# Mutating a minibinder against a DHH family phosphoesterase

The starting design is a 65-residue minibinder that lays two helices against a largely helical patch of its target, a DHH family phosphoesterase from Corynebacterium (possibly just one domain of it).

Target: MTNVELIAQHILKAHHICVAGHERPDADAVGSVCALVLGLQQARCHAQGFIGQDAPIGASFMWLPGAHAINLATELPPCDLIITVDCAALSRLGALQKSIVEAKQPVIVLDHHATNHGFGDINLVDAQAESATSIVYDLCQALGVEITPDIAQCLYAGLVADTGGFR

Starting design: SEEERRNAMLSFYLREAKKVEKALKEVDEAEASGDGSEEIRRRKKILKFHKPLITIILKPLIAQQ

The two are predicted to dock like this:
């Protein structure tokens, strides 16, 4: 069983999932949060996305499906699973850092930064992955989630951002 | 308007599709000349993800024309 398949099994047991990206998010962070939330909702899981800051995320991200639903928050609501995406360290979680550190529920870390040493209970850190969105893509496949046009837009935004296009 | 948004998306992703097609041709040419470097394998891997995503996005946009 692959690490992504193991994480998918934990997700299927959860009822309320909080997905958190890093503060001052880039397209990989926004795309990853949106794609995963949309994918989890397709799998009939109650899932919400979060960014730990007061300031709005960049207006250019609002064309991405699901971006308007991202919660800007200083703490996470009650949930039974926390998933962080594209966060190289706890400090990147901004205002949500305390919620993650004090979490009683499982914390899953999905990231591609080589400097990420793992700060969750289950850590999928793949430095060979092109973007965090490519890890989310693999997770969607393991969940049996169909990659809809909306999910594809979110995944593509992160992939392009982190790879510098096709250069 | 919704139609304007759709047309902007169609235009954008058609351009992205052309970029991916060009990049794949460059990778194919490099491999044909014997370049099996990590850089070429990395580019090929990246394009493997780009192309399916663009196809999924474009298919309904084209079908509505």
């Amino acid at each position: 069983m692959t690490n992504v398949e193991l994480i998918a099994q934990h997700i299927l047991k959860a009822h309320h999932i909080c997905v958190a990206g890093h503060e001052r998010p880039d397209a990989d962070a926004v795309g990853s949060v949106c794609a995963l939330v949309l994918g989890l909702q397709q799998a009939r899981c109650h899932a919400q996305g979060f960014i730990g800051q007061d300031a709005p995320i960049g207006a250019s991200f609002m064309w991405l499906p699901g971006a308007h639903a991202i919660n800007l928050a200083t703490e996470l609501p009650p949930c039974d699973l926390i998933i962080t995406v594209d966060c190289a360290a706890l400090s990147r979680l901004g205002a949500l850092q305390k919620s993650i550190v004090e979490a009683k529920q499982p914390v899953i870390v999905l990231d591609h930064h080589a400097t990420n040493h793992g700060f969750g209970d289950i850590n999928l850190v793949d430095a060979q992955a092109e973007s965090a969105t490519s890890i989310v893509y693999d997770l969607c496949q393991a969940l049996g989630v169909e990659i809809t046009p909306d999910i594809a837009q979110c995944l593509y935004a992160g992939l392009v951002a982190d790879t510098g296009g096709f250069r | 308007s919704e139609e304007e948004r759709r047309n902007a998306m169609l235009s954008f992703y058609l351009r992205e599709a052309k970029k991916v097609e060009k990049a794949l041709k460059e990778v194919d040419e490099a491999e044909a000349s014997g370049d099996g470097s990590e850089e070429i394998r990395r580019r090929k891997k990246i394009l493997k993800f780009h192309k399916p995503l663009i196809t999924i996005i474009l298919k309904p946009l084209i079908a509505q024309q």

Binder helix 1 meets target Q153, Y156 and F166. Helix 2 runs from target E130, which forms a salt bridge with binder K45, past L159 and A152 to the loop holding I147. Of the target residues discussed, only W63 is numbered below 100. All structures and binding effects here come from computation rather than measurement.

Each mutant is built on and compared with the working design, the best so far, which is initially the starting design.

## K19M/I57V

Binder K19, on helix 1, rests against target F166, and I57, on helix 2, against A152 and Q153. What follows from removing a charge and shortening the isoleucine?

Prediction: The computed effect is neutral, and the working design stays. M19 touches F166 and R167, while V57 keeps both partners, suggesting that valine is large enough here.

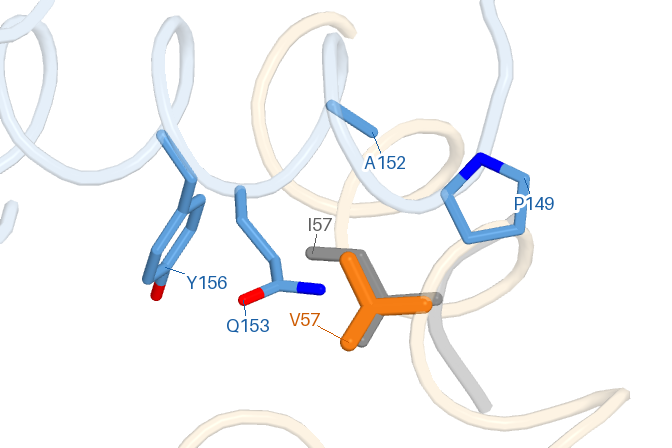
I57V near target A152 and Q153, with the old side chain gray, the new one orange and target residues blue. Each close-up shows one of several predicted models, with close polar atoms joined by dashes; the text counts only contacts that most of the models share.

## L47I/I56W

On helix 2, L47 contacts target F166, and I56 sits among I147, P149 and A152. How does a leucine isomer fare alongside a large aromatic?

Prediction: This mutant scores far below the working design. I47 retains F166, but W56 loses P149. The broad indole may fit poorly between loop and helix, though L47I could contribute.

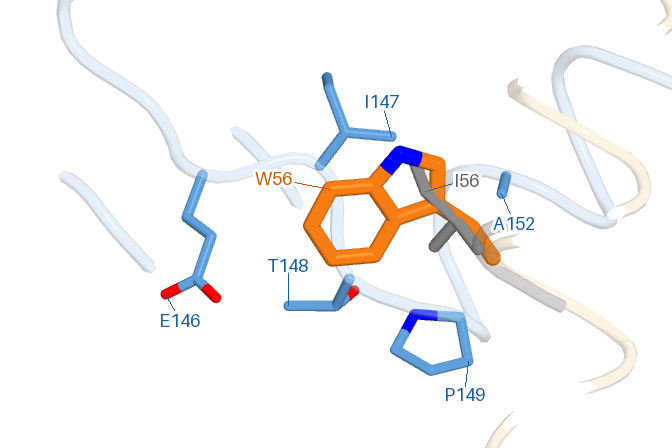
I56W beside target I147, P149 and A152.

## H50Q/L53N

Midway along helix 2, H50 touches target Y156, L159 and F166, while L53 touches A152, L155 and Y156. What do two amides do here?

Prediction: The pair is computed to be unfavorable. The binder shifts, Q50 loses F166, N53 loses Y156, and the K45 salt bridge breaks. Amides probably shed water here without finding enough hydrogen bonds in return.

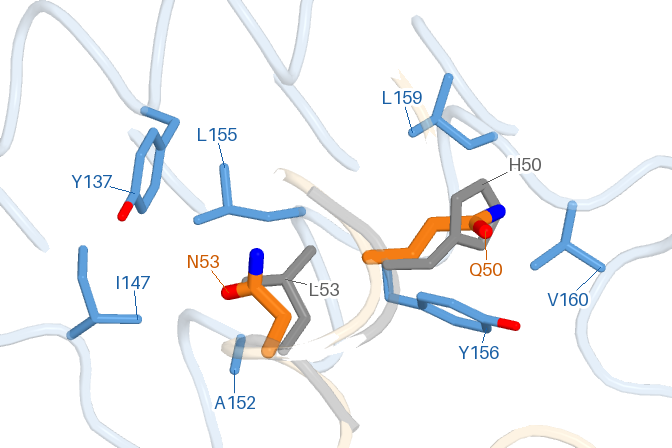
H50Q and L53N near target A152, L155, Y156 and L159.

## Y13F/I56L

Y13, on helix 1, lies against target Q153 and Y156, and I56 against I147, P149 and A152. What happens when one loses its hydroxyl and the other moves its branch?

Prediction: The predicted effect is strongly negative. F13 loses Q153, L56 loses P149, and the K45 salt bridge disappears. Exact shape seems to matter, although either mutation could be responsible.

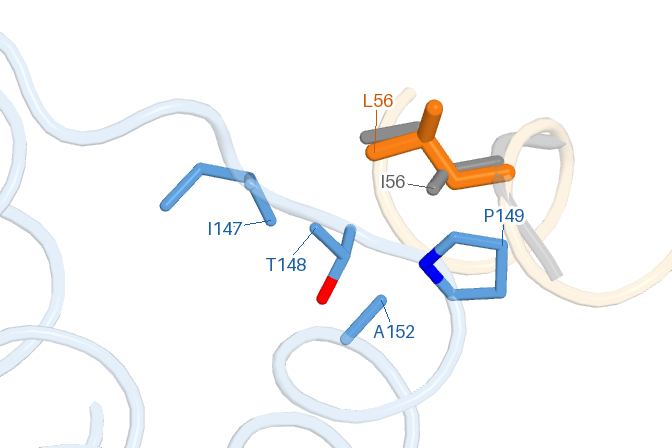
I56L beside target I147, P149 and A152.

## V20L/I54E

V20, on helix 1, contacts target F166, and I54, on helix 2, contacts Y156. What comes of enlarging the first and making the second acidic?

Prediction: The mutant underperforms in silico. Both contacts persist, but binder E16 loses its hydrogen bond to Y156. A second carboxylate near that ring may disturb the arrangement.

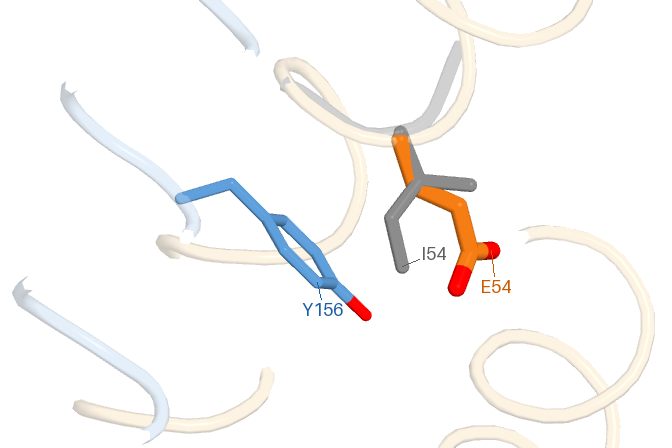
I54E beside target Y156.

## L53F/I56F

L53 covers target A152, L155 and Y156, and I56, one turn along, covers I147, P149 and A152. How do two phenyl rings compare?

Prediction: They are computed to be highly unfavorable. No reliable binding pose emerges, so new contacts cannot be assigned. Crowding around A152 is one possible cause.

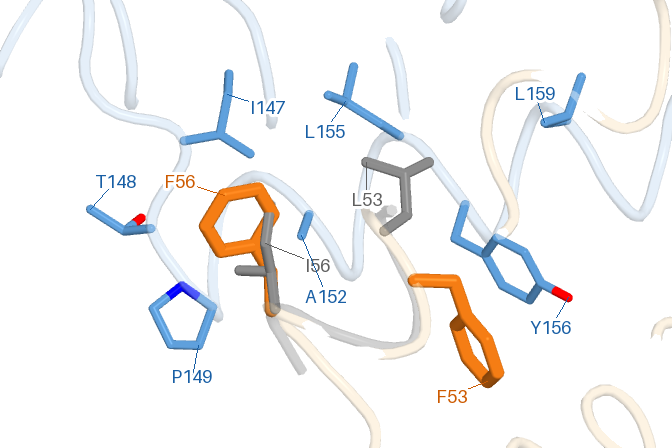
I56F and L53F near target I147, P149, A152 and L155.

## I46S/I56Y

I46, on helix 2, leans on target E130 and T163, and I56 on I147, P149 and A152. What results from a small hydroxyl side chain paired with an aromatic one?

Prediction: The combination scores below the working design. S46 only grazes E130, the K45 salt bridge is lost, and Y56 misses P149. Packing appears to suffer at both sites.

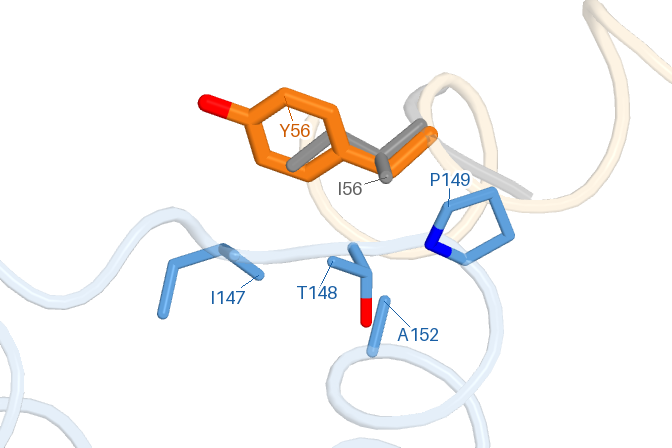
I56Y beside target I147, P149 and A152.

## L53I/I57M

L53 meets target A152, L155 and Y156, while I57 meets A152 and Q153. What is the effect of reshaping both while keeping them hydrophobic?

Prediction: The mutant badly underperforms in silico. I53 adds Y137 and M57 adds P149, but the binder loses the K45 salt bridge and its K19–F166 and I46–T163 contacts. Local gains may come at the cost of seating elsewhere.

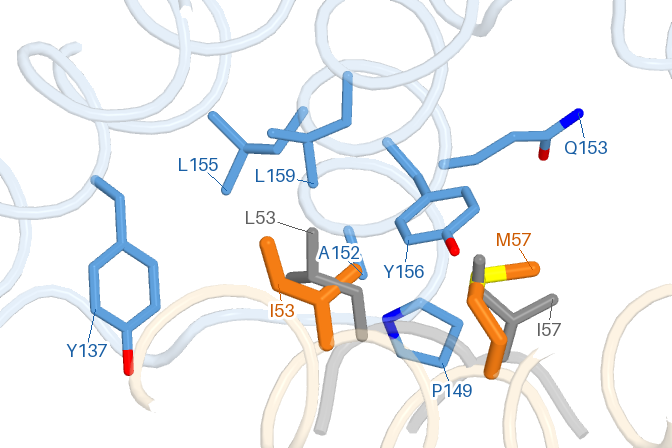
L53I and I57M near target Y137, P149, A152 and Q153.

## K25R/H50M/P60Y

K25, on helix 1, has no lasting target contact. H50 touches target Y156, L159 and F166, and P60, late in helix 2, touches P149. How does this trio of mutations fare?

Prediction: It outperforms in silico and becomes the working design. M50 adds V160 and T163, Y60 keeps P149, and R25 remains uninvolved. Binder F49 also gains S134 and L159. Flexible, nonpolar methionine plausibly fills this hydrophobic patch better, though its share is not isolated.

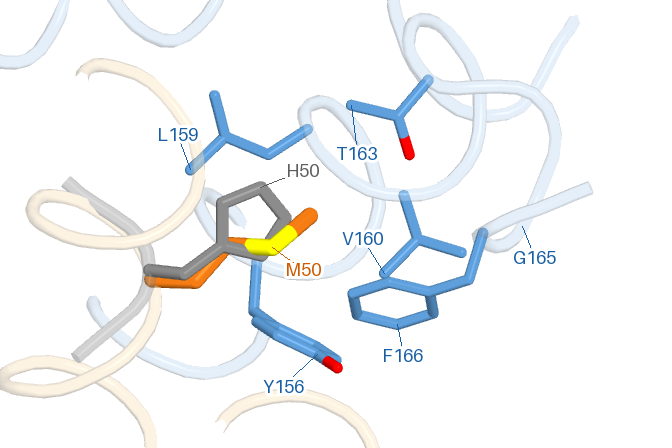
H50M among target Y156, L159, V160, T163 and F166.

## E16D/K19A/R42K

On helix 1, E16 hydrogen-bonds to target Y156 and K19 contacts F166. R42, on helix 2, just brushes E130 and D162. What does shortening all three do?

Prediction: The mutant scores level with the working design, which stands. D16 keeps the hydrogen bond and gains F166 and a salt bridge with R167. A19 still touches F166, and K42 grazes Q128. The added contacts bring no evident net benefit.

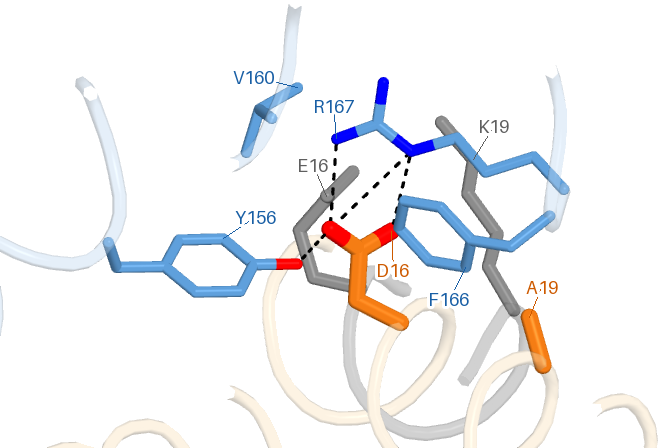
E16D and K19A near target Y156, F166 and R167.

## K19Q/R43Y

K19 lies against target F166, while R43, on helix 2, now only skims F166 and R167. What changes without these two positive charges?

Prediction: The computed effect is negligible, and neither mutation is kept. Q19 retains F166 and Y43 meets T163, while the K45 salt bridge is lost. That bridge alone evidently does not decide the outcome.

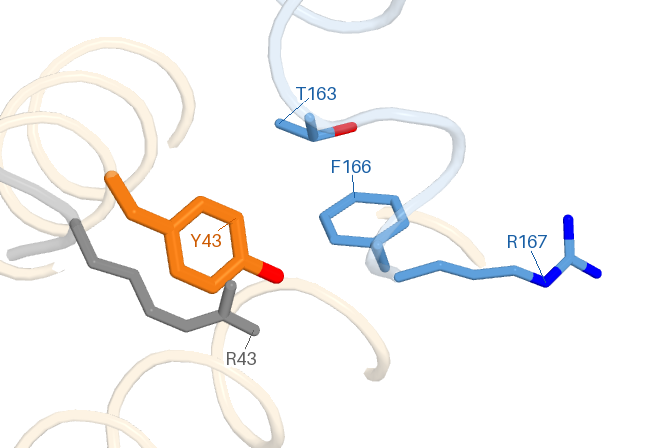
R43Y near target T163, F166 and R167.

## M9L/I57V

M9, early in helix 1, makes only glancing contact with target Q153, and I57 rests on A152 and Q153. How does valine at 57 fare with leucine at 9?

Prediction: The predicted effect is positive, and both mutations join the working design. L9 settles against target W63, while V57 keeps its partners. The new hydrophobic contact is a plausible cause, but neither mutation is tested alone.

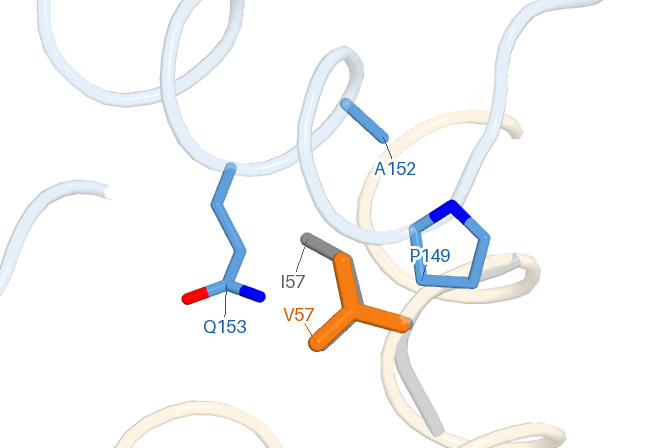
I57V beside target P149, A152 and Q153.

## I56F/Y60L

I56 contacts target I147, P149 and A152, and Y60 contacts P149. What if the aromatic ring sits one turn earlier?

Prediction: The mutant scores far below the working design and yields no dependable pose. This fits the earlier losses involving position 56, though Y60L may also matter.

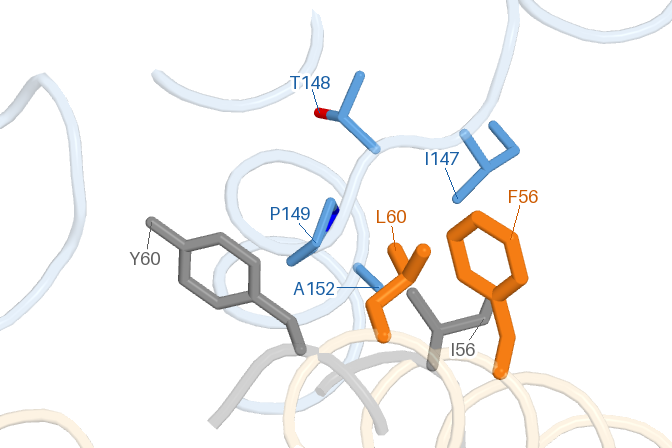
I56F and Y60L near target I147, P149 and A152.

## F49Y/L53R/V57A

Along helix 2, F49 touches target S134, Y137 and L159, L53 touches A152, L155 and Y156, and V57 touches A152 and Q153. What follows from adding a hydroxyl, introducing a charge and trimming the valine?

Prediction: The predicted effect is severely negative, with no trustworthy model of the complex. Burying arginine against a nonpolar surface is a likely cost, although the three mutations cannot be separated.

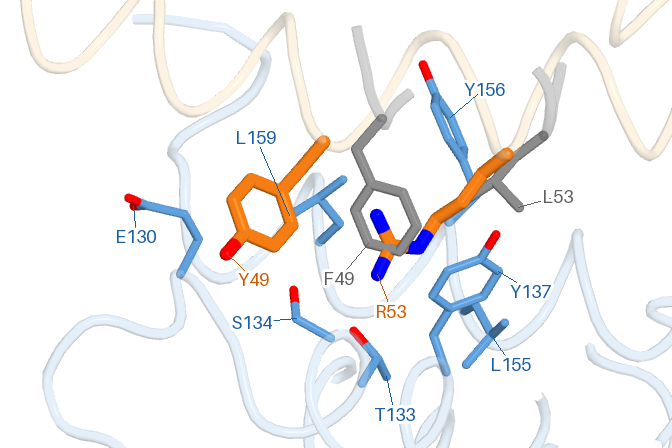
F49Y and L53R near target S134, Y137, L155 and L159.

## Y13W/K22E/F49Y

Y13 contacts target Q153 and Y156, while K22, also on helix 1, has no steady partner. F49 contacts S134, Y137 and L159. How do two larger aromatics and a charge reversal compare?

Prediction: The set is computed to be unfavorable. W13 and Y49 keep the old contacts, Y49 adds a hydrogen bond to target D138, and E22 stays uninvolved. Binder V57 loses A152, but the contacts offer no clear explanation.

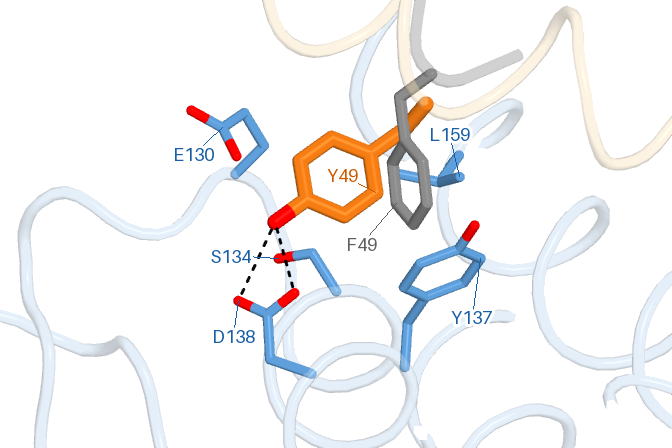
F49Y near target S134, Y137, D138 and L159.

## K19M/I46V

K19 now only brushes target F166, while I46 rests on E130 and T163. What do methionine and a smaller branched residue do together?

Prediction: This mutant scores above the working design and replaces it. V46 adds F166, which binder L47 gives up. M19, V20 and E16 all meet target R167, with E16 forming a salt bridge. The target's last two residues appear to settle differently, perhaps helped by the room valine leaves.

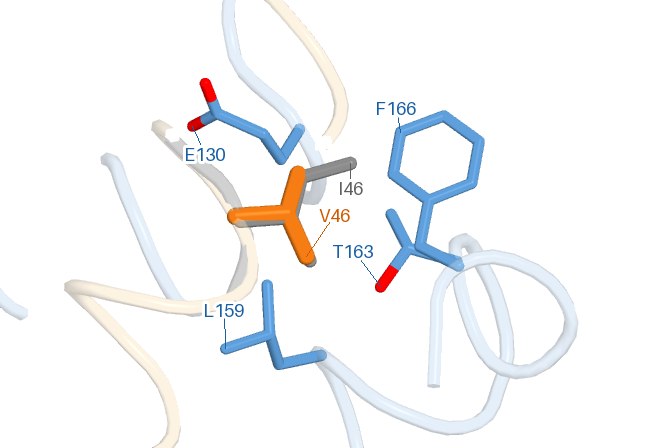
I46V among target E130, T163 and F166.

## Y13H/F49N

Y13 lies on target Q153 and Y156, and F49 on S134, Y137 and L159. What happens with smaller, more polar side chains?

Prediction: The pair underperforms in silico. H13 only skims Q153, and N49 only skims E130 and L159. Binder V20 loses R167, and R43 loses its hydrogen bond to the F166 backbone. The larger rings probably supply coverage that these replacements cannot.

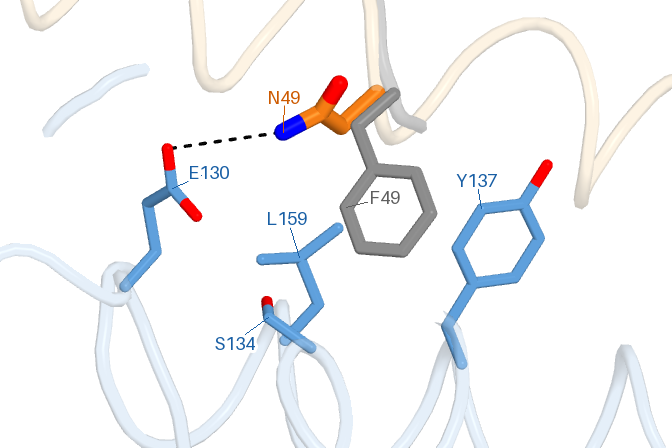
F49N near target E130, S134, Y137 and L159.

## E16Q/M50Q

E16 hydrogen-bonds to target Y156 and forms a salt bridge with R167. M50 contacts Y156, L159, V160 and R167. How does glutamine serve at both positions?

Prediction: The predicted effect is negative. Both glutamines hydrogen-bond to Y156, but neither holds R167, and Q50 loses V160. Binder M19 and V20 also lose R167. The extra hydrogen bond apparently cannot make up for lost charge pairing and nonpolar packing.

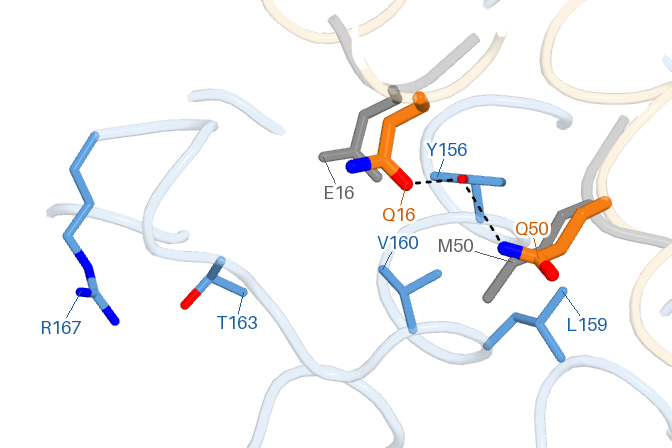
M50Q and E16Q near target Y156, L159, V160 and R167.

## R43Y/L53F

R43 lies against target F166 and hydrogen-bonds to its backbone, while L53 covers A152, L155 and Y156. What do aromatics bring to these positions?

Prediction: The mutant scores below the working design. F53 adds Y137, I147 and L159, and Y43 still touches F166, but binder E16, M19 and V20 all lose R167. As with L53I, wider local contact may unsettle the interface elsewhere.

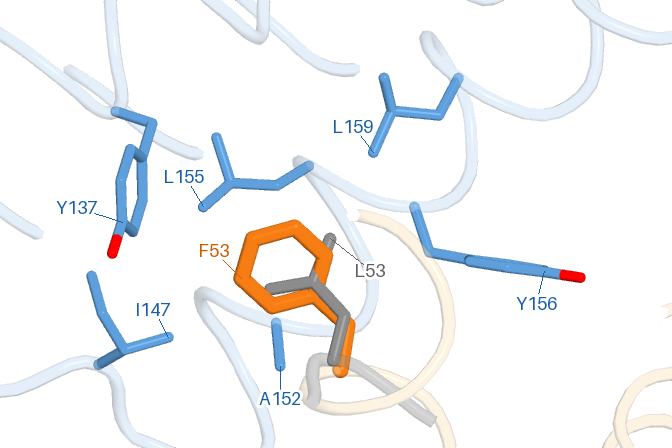
L53F among target Y137, I147, A152, L155, Y156 and L159.

## The final design

The best design overall is the one produced by K19M/I46V, carrying M9L/K19M/K25R/I46V/H50M/I57V/P60Y relative to the start. It far outperforms the starting design in silico, and its interface is predicted with confidence.

Final design: SEEERRNALLSFYLREAKMVEKALREVDEAEASGDGSEEIRRRKKVLKFMKPLITIVLKYLIAQQ

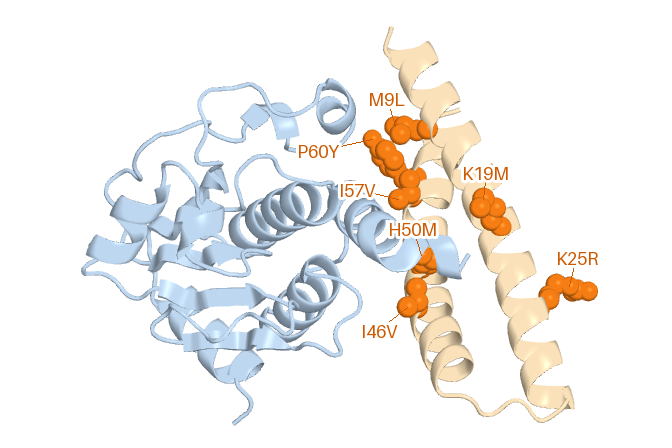
The final complex, with the target pale blue, the binder pale orange and side chains that differ from the start as orange spheres.

## What this target wants from a binder

The predictions favor a closely fitted hydrophobic stripe on helix 2. It has valine at 46 against target T163 and F166, phenylalanine at 49 against Y137 and L159, and methionine at 50 against Y156, L159 and V160. It continues with L53 on A152 and L155, I54 on Y156, I56 among I147, P149 and A152, and valine or isoleucine at 57 beside Q153. Tyrosine at 60 is accommodated against P149.

On helix 1, they favor leucine at 9 against target W63, tyrosine at 13 over Q153 and Y156, and an acid at 16 that can reach both Y156 and R167. Position 19 tolerates several side chains, with methionine joining V20 against R167 in the final design. Binder R43 and K45 add polar links to the F166 backbone and E130.

The predictions argue against replacing L53 or I56, since every mutant that does so scores lower, even with an isomer. They also disfavor polar substitutions at 46, 49 and 54 and glutamine at 50. Because mutations always come in groups, these preferences are inferences, but they repeatedly suggest that an extra contact helps little unless the rest of the interface stays seated.